Recognition of a Moraxella osloensis DUF1870 protein by a helical minibinder

A surface that mixes aromatic and aliphatic side chains with amides, carboxylates and exposed backbone poses a double problem. A partner must cover the nonpolar groups while compensating the polar ones for the water they lose. The site on the DUF1870 family protein from Moraxella osloensis, built from helices and neighboring loops, was such a surface. Every structure here was predicted, and every binding outcome was inferred from those models rather than measured.

Target sequence: MSTIHNLNNLELKAMRQSLGLTVAEASELNGIEVSKRFFQYLESGERVANQDINDVFFNLGSQYHLALTKLTDDITEHCKTNKKPVLPFFHSFDLFKEKTGNQHQHFWKIYQSVIGHLLLVGVITTLDDNAEIPKNFSIWWWLDGKYEIDTDDEV

Starting binder sequence: MSEEKERKLKELAKEFAEYIKSGDKSQLEINNRAGYIAYEMLRSGLGSSEEVRKFFKIVKRELR

The two are predicted to dock like this:
């Protein structure tokens, strides 16, 4: 994939923060792998992000959009016949891993950022880490990585 | 949605399904591919909730 737009330092910082990533977390992403100090230089403008860094961030931004859309649709569909769901925030990465099986820290942080957005705009109103994400929510395709197999027709 | 956009949506959905069907991909690789395809969808004006929903219906059908 080749992105058209090279991120300047302000755009990079804004995207990192919107994805819910710390500087340290962003510096360690696959396809970036720089020191925390070097990433700080990218955000200050003392260094310029290369194409690989742009591609990673646009990819993750697209995954953010996908996760936000899927979860919004899940909640909208759920609310046709139920009260607004209570969803987990997952206050720690260990809890996220335990509850979802997803082992990647950036998925946890993007999920948290998506949840924060939905709370801010009133699509959801209540979080509880003892709650479960309903198994029929399509967000599980993103969280699980199981984009395969139609299980709708099984008993 | 225009015929051109509908054709592009179907093309991207089939591409994603074929990637998954290849059978040797990790969860991270599948999600990374989903990111690239979603980026192409956004660039093509296919970023609405309805279009994302349609995309996944086609993917699900292609995986059967």
């Amino acid at each position: 994939m080749s992105t058209i737009h090279n991120l300047n330092n302000l755009e990079l910082k804004a995207m990192r923060q919107s994805l819910g990533l710390t500087v340290a977390e962003a510096s360690e992403l696959n396809g970036i792998e720089v020191s925390k100090r070097f990433f700080q230089y990218l955000e200050s403008g003392e260094r310029v992000a290369n194409q690989d860094i742009n591609d990673v961030f646009f990819n993750l931004g697209s995954q953010y959009h996908l996760a936000l859309t899927k979860l919004t649709d899940d909640i909208t569909e759920h609310c046709k016949t139920n009260k607004k769901p209570v969803l987990p925030f997952f206050h720690s990465f260990d809890l996220f891993k335990e509850k979802t099986g997803n082992q990647h820290q950036h998925f946890w942080k993007i999920y948290q950022s998506v949840i924060g957005h939905l709370l801010l705009v009133g699509v959801i109103t209540t979080l509880d880490d003892n709650a479960e994400i309903p198994k029929n929510f399509s967000i599980w395709w993103w969280l699980d990585g199981k984009y395969e197999i139609d299980t709708d027709d099984e008993v | 949605m225009s015929e051109e956009k509908e054709r592009k949506l179907k093309e991207l959905a089939k591409e994603f399904a074929e990637y998954i069907k290849s059978g040797d991909k990790s969860q991270l690789e599948i999600n990374n591919r989903a990111g690239y395809i979603a980026y192409e969808m956004l660039r093509s004006g296919l970023g609405s909730s309805e279009e994302v929903r349609k995309f996944f219906k086609i993917v699900k059908r292609e995986l059967r």

The binder was a 64-residue, three-helix protein that met the target mainly through its second and third helices. Each mutant was made from the best design so far and compared with it, and only improvements were carried forward.

S49R, in helix 3, was predicted to be strongly deleterious. The serine had only grazed the target's Thr69 and Asp73, and with arginine the binder could not be placed reliably. The long side chain may have lacked room, despite the acid nearby.

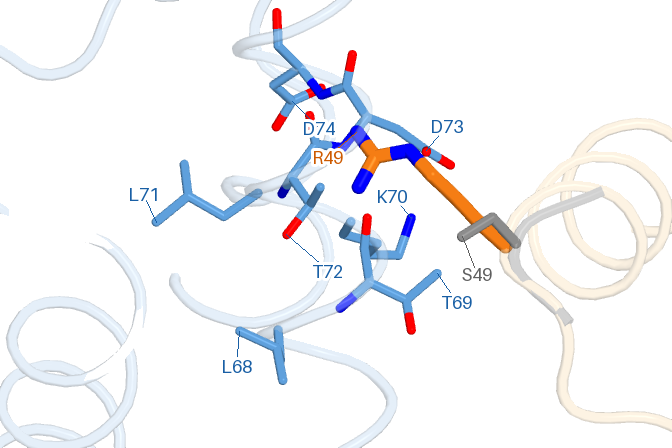
S49R is overlaid on the earlier pose near target Thr69 and Asp73, with the old side chain gray, the new one orange and target residues blue. Throughout, dashed lines are the polar contacts of just the one model drawn; a bond that most other predictions lack is treated as absent in the text.

The G47N mutant was predicted to bind more weakly. Gly47, in the binder loop between helices 2 and 3, had hydrogen-bonded through its backbone to the target's His65. The mutant's placement was uncertain, perhaps because that bond relied on a turn best suited to glycine.

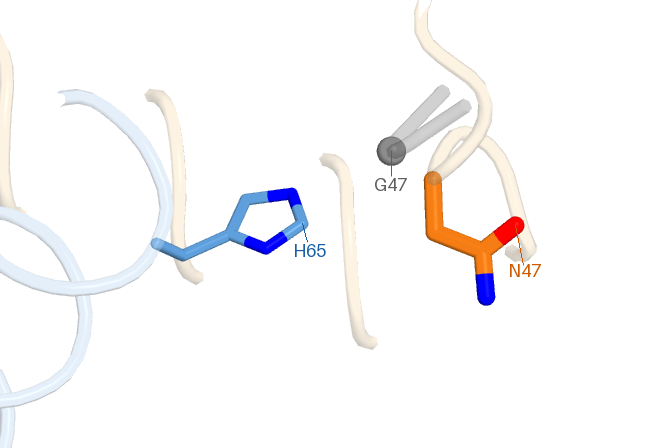
G47N is shown beside target His65.

K60R, in helix 3, was inferior by the score. The lysine had rested against the target's Trp141 and formed a salt bridge with Asp150. Arginine preserved the charge but gave no dependable complex, suggesting that side-chain shape also mattered.

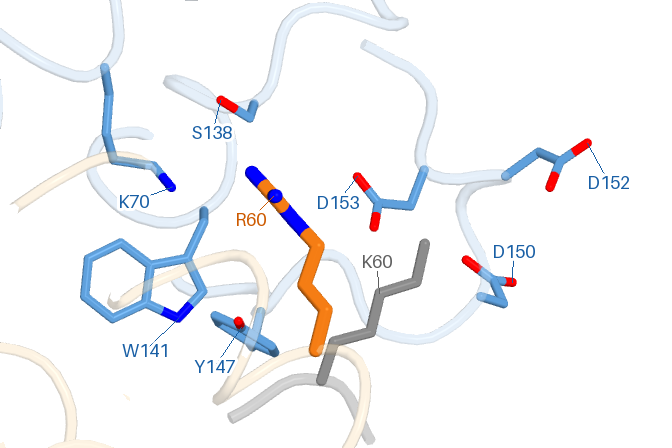
K60R is shown with target Trp141, Tyr147, Asp150 and Asp153.

With R43Q, in helix 2, the design was predicted to bind much more tightly, and the change was kept. The arginine had merely brushed the target's Ile4, and glutamine made no lasting contact, but the binder's Tyr36 now lay against the target's Asp55. Removing a bulky, unpaired charge may have let the helix settle better.

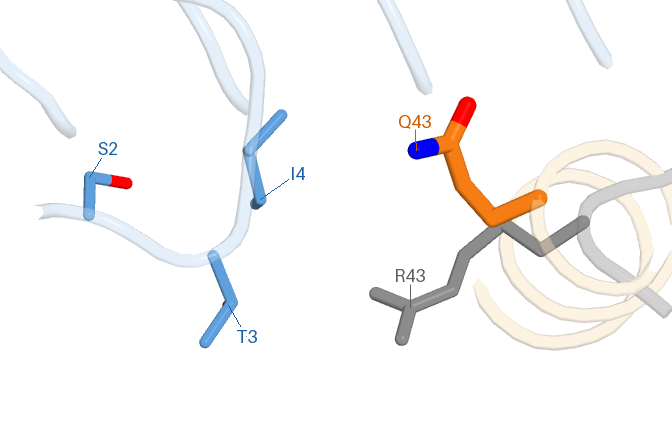
R43Q is shown near target Ser2, Thr3 and Ile4.

Y39I, also in helix 2, was far inferior by the score. Isoleucine still touched the target's Phe58, but the backbone hydrogen bond to Ser62 disappeared. The binder's Phe16, Gln27 and Tyr36 also lost their respective contacts with the target's Tyr147, Leu143 and Asp55. Exchanging a flat ring for a shorter, branched group may have shifted the whole binder.

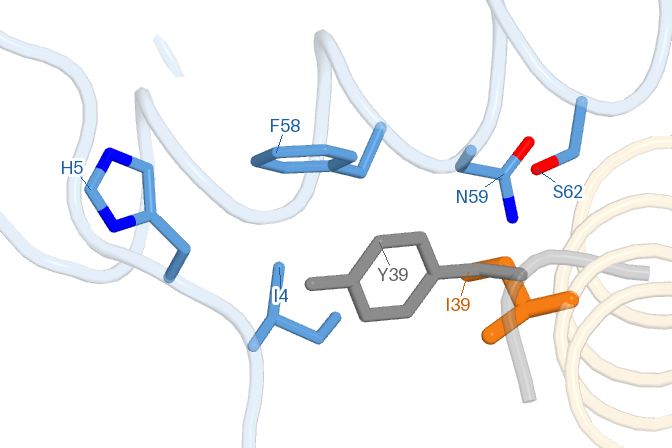
Y39I is shown with target Phe58, Asn59 and Ser62.

The helix 2 mutant Q27E was predicted to bind much more weakly. Glutamine had hydrogen-bonded to the backbone of the target's Leu143 and lain against Asp144, whereas glutamate yielded no trustworthy arrangement. A carboxylate cannot donate a hydrogen bond, and it would probably be repelled by that aspartate.

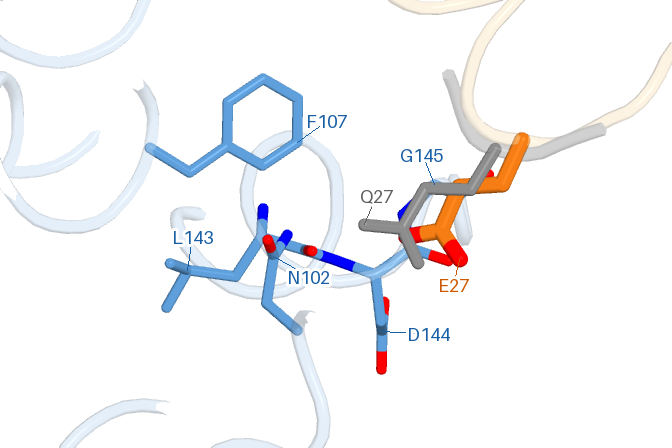
Q27E is overlaid on the earlier pose beside target Leu143, Asp144 and Gly145.

In helix 1, I20Y was predicted to be highly deleterious. Isoleucine had leaned on the target's Tyr147, and the mutant had no well-defined binding position. The larger ring may have crowded that target loop.

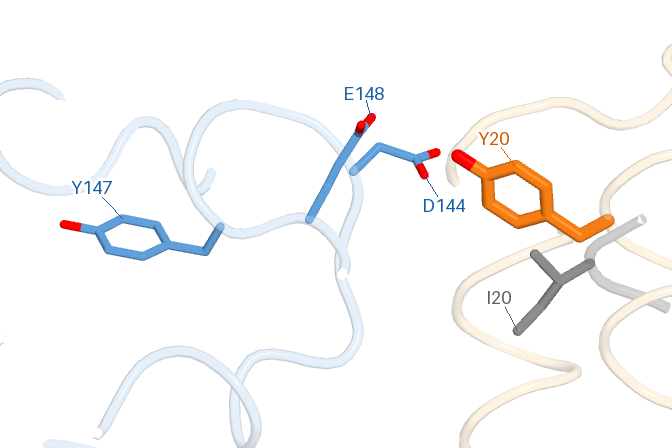
I20Y is shown with target Asp144, Tyr147 and Glu148.

Y36W, in helix 2, was predicted to be beneficial and joined R43Q in the best design so far. Tryptophan retained the tyrosine's contacts with the target's Asp55 and Asn59 while also reaching Met1 and Thr3. The broader indole apparently spanned the gap between a target helix and the target's N-terminal segment.

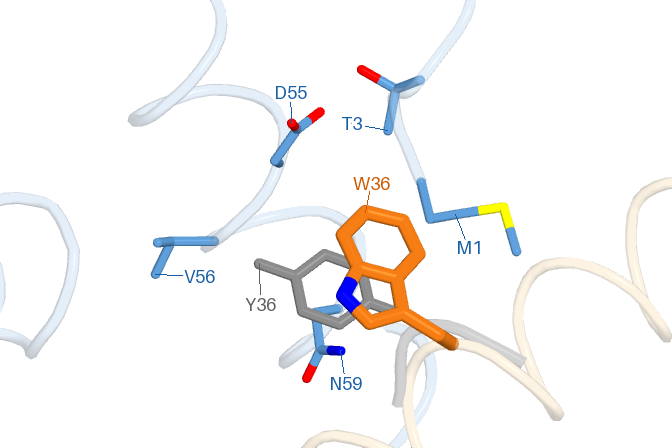
Y36W is shown among target Met1, Thr3, Asp55 and Asn59.

S49D was predicted to weaken binding greatly. The serine's glancing contacts with the target's Thr69 and Asp73 again gave way to an uncertain complex. Repulsion from Asp73 could have contributed, but since arginine had also fared badly, a preference for a small, uncharged residue fitted both mutants better.

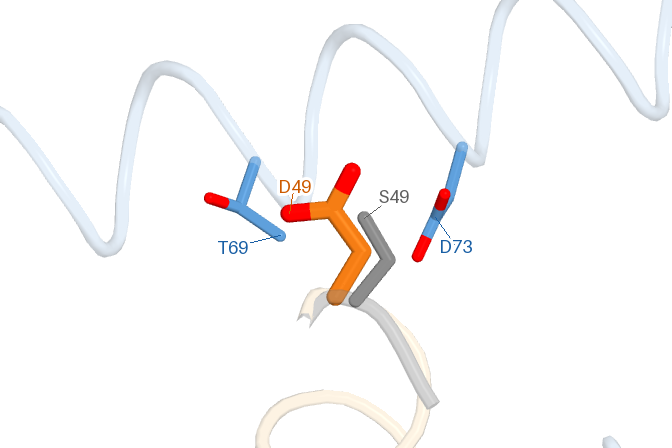
S49D is overlaid on the earlier pose next to target Thr69 and Asp73.

The E50Y mutant, altered in helix 3, was superior by the score and became the best design so far. Neither glutamate nor tyrosine touched the target consistently, so the contacts did not explain the gain.

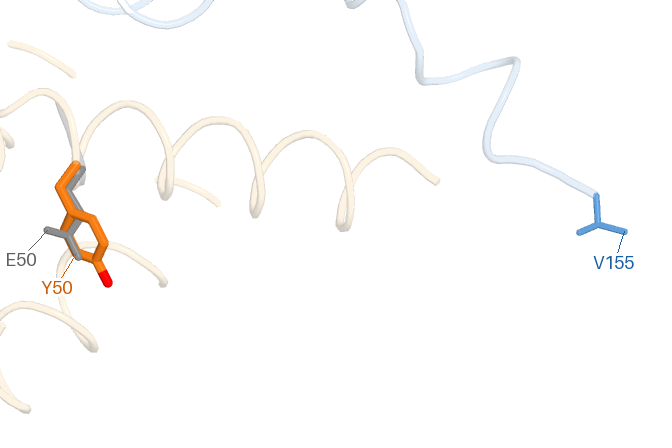
E50Y is shown with target Val155.

K60V was predicted to be strongly deleterious. In the best design so far, Lys60 lay against the target's Ile149 and no longer showed its original salt bridge. Valine, which left the binder without a reliable placement, may have lacked the reach or the charge for this acidic stretch of the target.

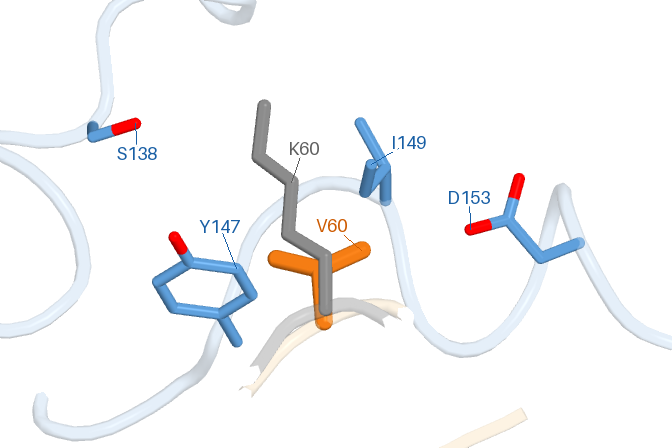
K60V is overlaid on the earlier pose near target Tyr147, Ile149 and Asp153.

Near the end of helix 3, L63Q was predicted to be neutral, and leucine was retained. Packing against the target's Tyr147 was replaced by a hydrogen bond to that residue's backbone, seemingly an even exchange.

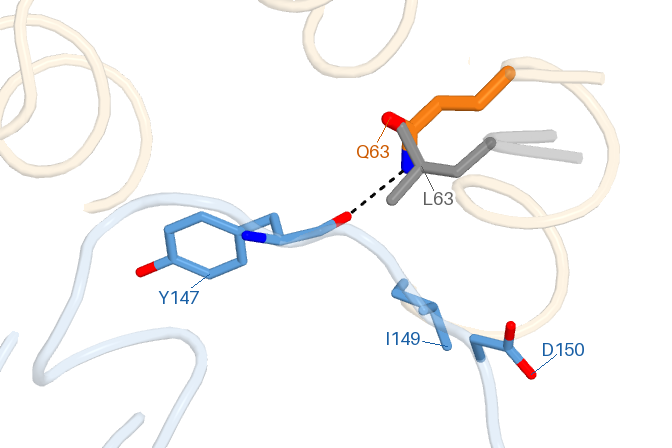
L63Q is shown beside target Tyr147, Ile149 and Asp150.

The Y39L mutant was predicted to bind more weakly. Leucine kept the contact with the target's Phe58, but both it and the binder's Trp36 lost touch with the target's Thr3. As with isoleucine, an aliphatic group could reach Phe58 yet seemed unable to sustain the surrounding contacts.

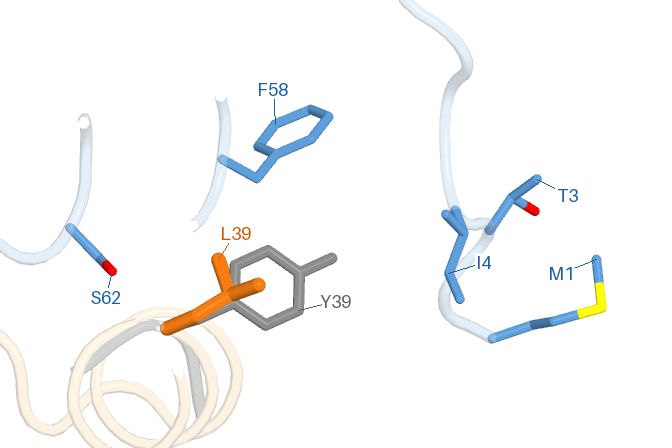
Y39L is shown with target Thr3, Phe58 and Ser62.

L42Q, in helix 2, was inferior by the score. Leucine had covered the target's Ser62 and His65. Glutamine stayed against His65 and hydrogen-bonded to it, and the binder's Phe16 gained contact with the target's Trp141. However, the Ser62 contact was lost, along with the bond from the binder's Gly47 to His65, so the new hydrogen bond may simply have displaced an existing one.

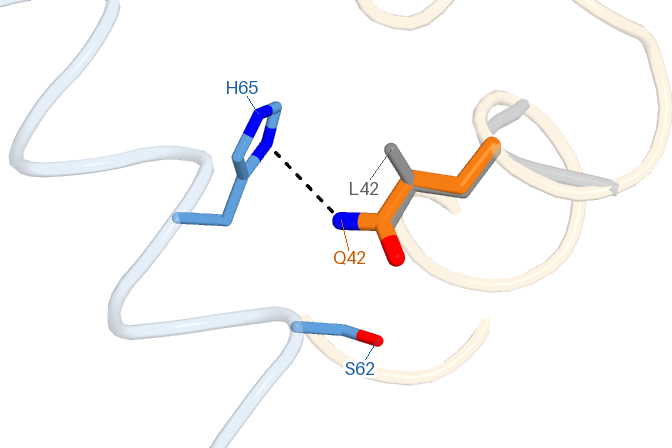
L42Q is shown against target Ser62 and His65.

For K60L, much weaker binding was predicted. Where lysine had packed against the target's Ile149, leucine only skimmed Tyr147, Glu148 and Ile149, and the binder's Ala38 parted from the target's Leu66. Together with the arginine and valine mutants, this suggested a preference for lysine's slender, flexible chain and charged tip.

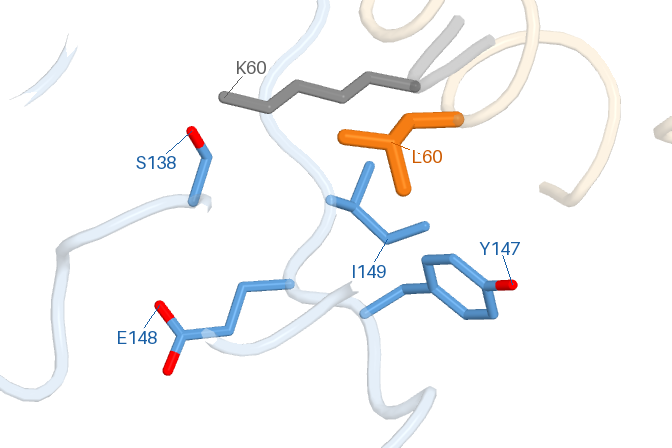
K60L is shown near target Tyr147, Glu148 and Ile149.

W36R was far inferior by the score. Tryptophan had lain across the target's Met1, Ser2, Thr3, Asp55 and Asn59, of which arginine retained only Met1. A salt bridge returned between the binder's Lys60 and the target's Asp150, but apparently could not offset the loss of the indole's broad face.

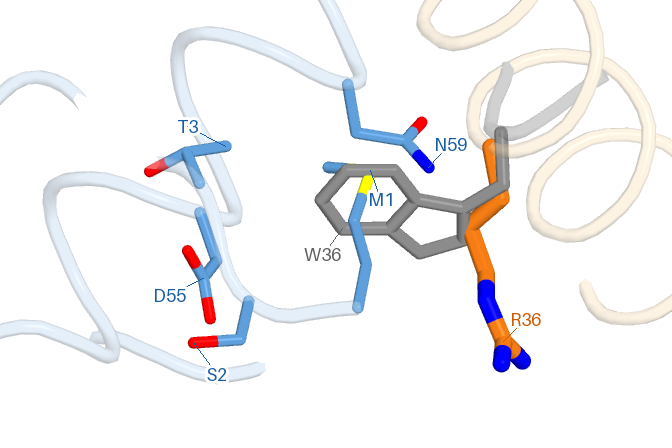
W36R is shown among target Met1, Ser2, Thr3, Asp55 and Asn59.

The best design overall carried Y36W, R43Q and E50Y. It was predicted to bind much more tightly than the starting binder, and its interface was modelled with confidence.

Final binder sequence: MSEEKERKLKELAKEFAEYIKSGDKSQLEINNRAGWIAYEMLQSGLGSSYEVRKFFKIVKRELR

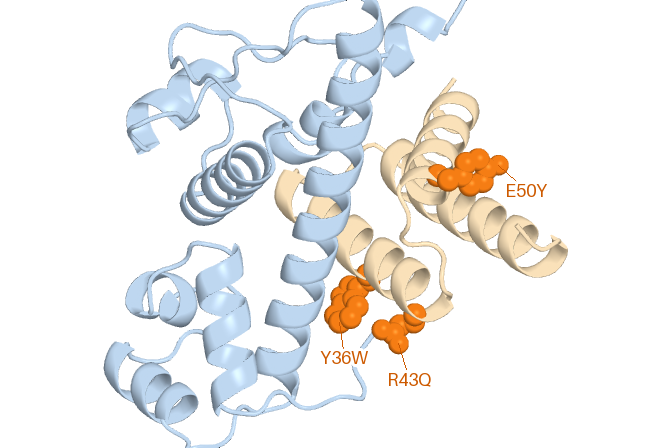
The final complex is shown with the target pale blue, the binder pale orange and the Y36W, R43Q and E50Y side chains as orange spheres.

The predictions favored a binder whose second helix combined aromatic packing with neutral hydrogen-bonding groups. Tryptophan at 36 and tyrosine at 39 linked the target's N-terminal segment to its helix around Phe58, while leucine at 42 covered Ser62 and His65. The binder's Gln27 and Asn31 bonded to the target backbone at Leu143 and Trp142, and its Asn32 to the target's Asn59. On helix 3, Val52 and Phe56 packed around the target's Leu66, and Arg53 paired with the target's Asp73, although these positions and the two asparagines were never varied.

Around that core, the predictions favored isoleucine at binder position 20, glutamine over arginine at 43, glycine at 47, serine at 49, lysine at 60 and, for unclear reasons, tyrosine at 50. Position 63 accepted either leucine or glutamine. They disfavored a bulky ring at 20, an acid at 27, arginine at 36, branched aliphatic groups at 39 or 60, an amide at 42 and either charge at 49.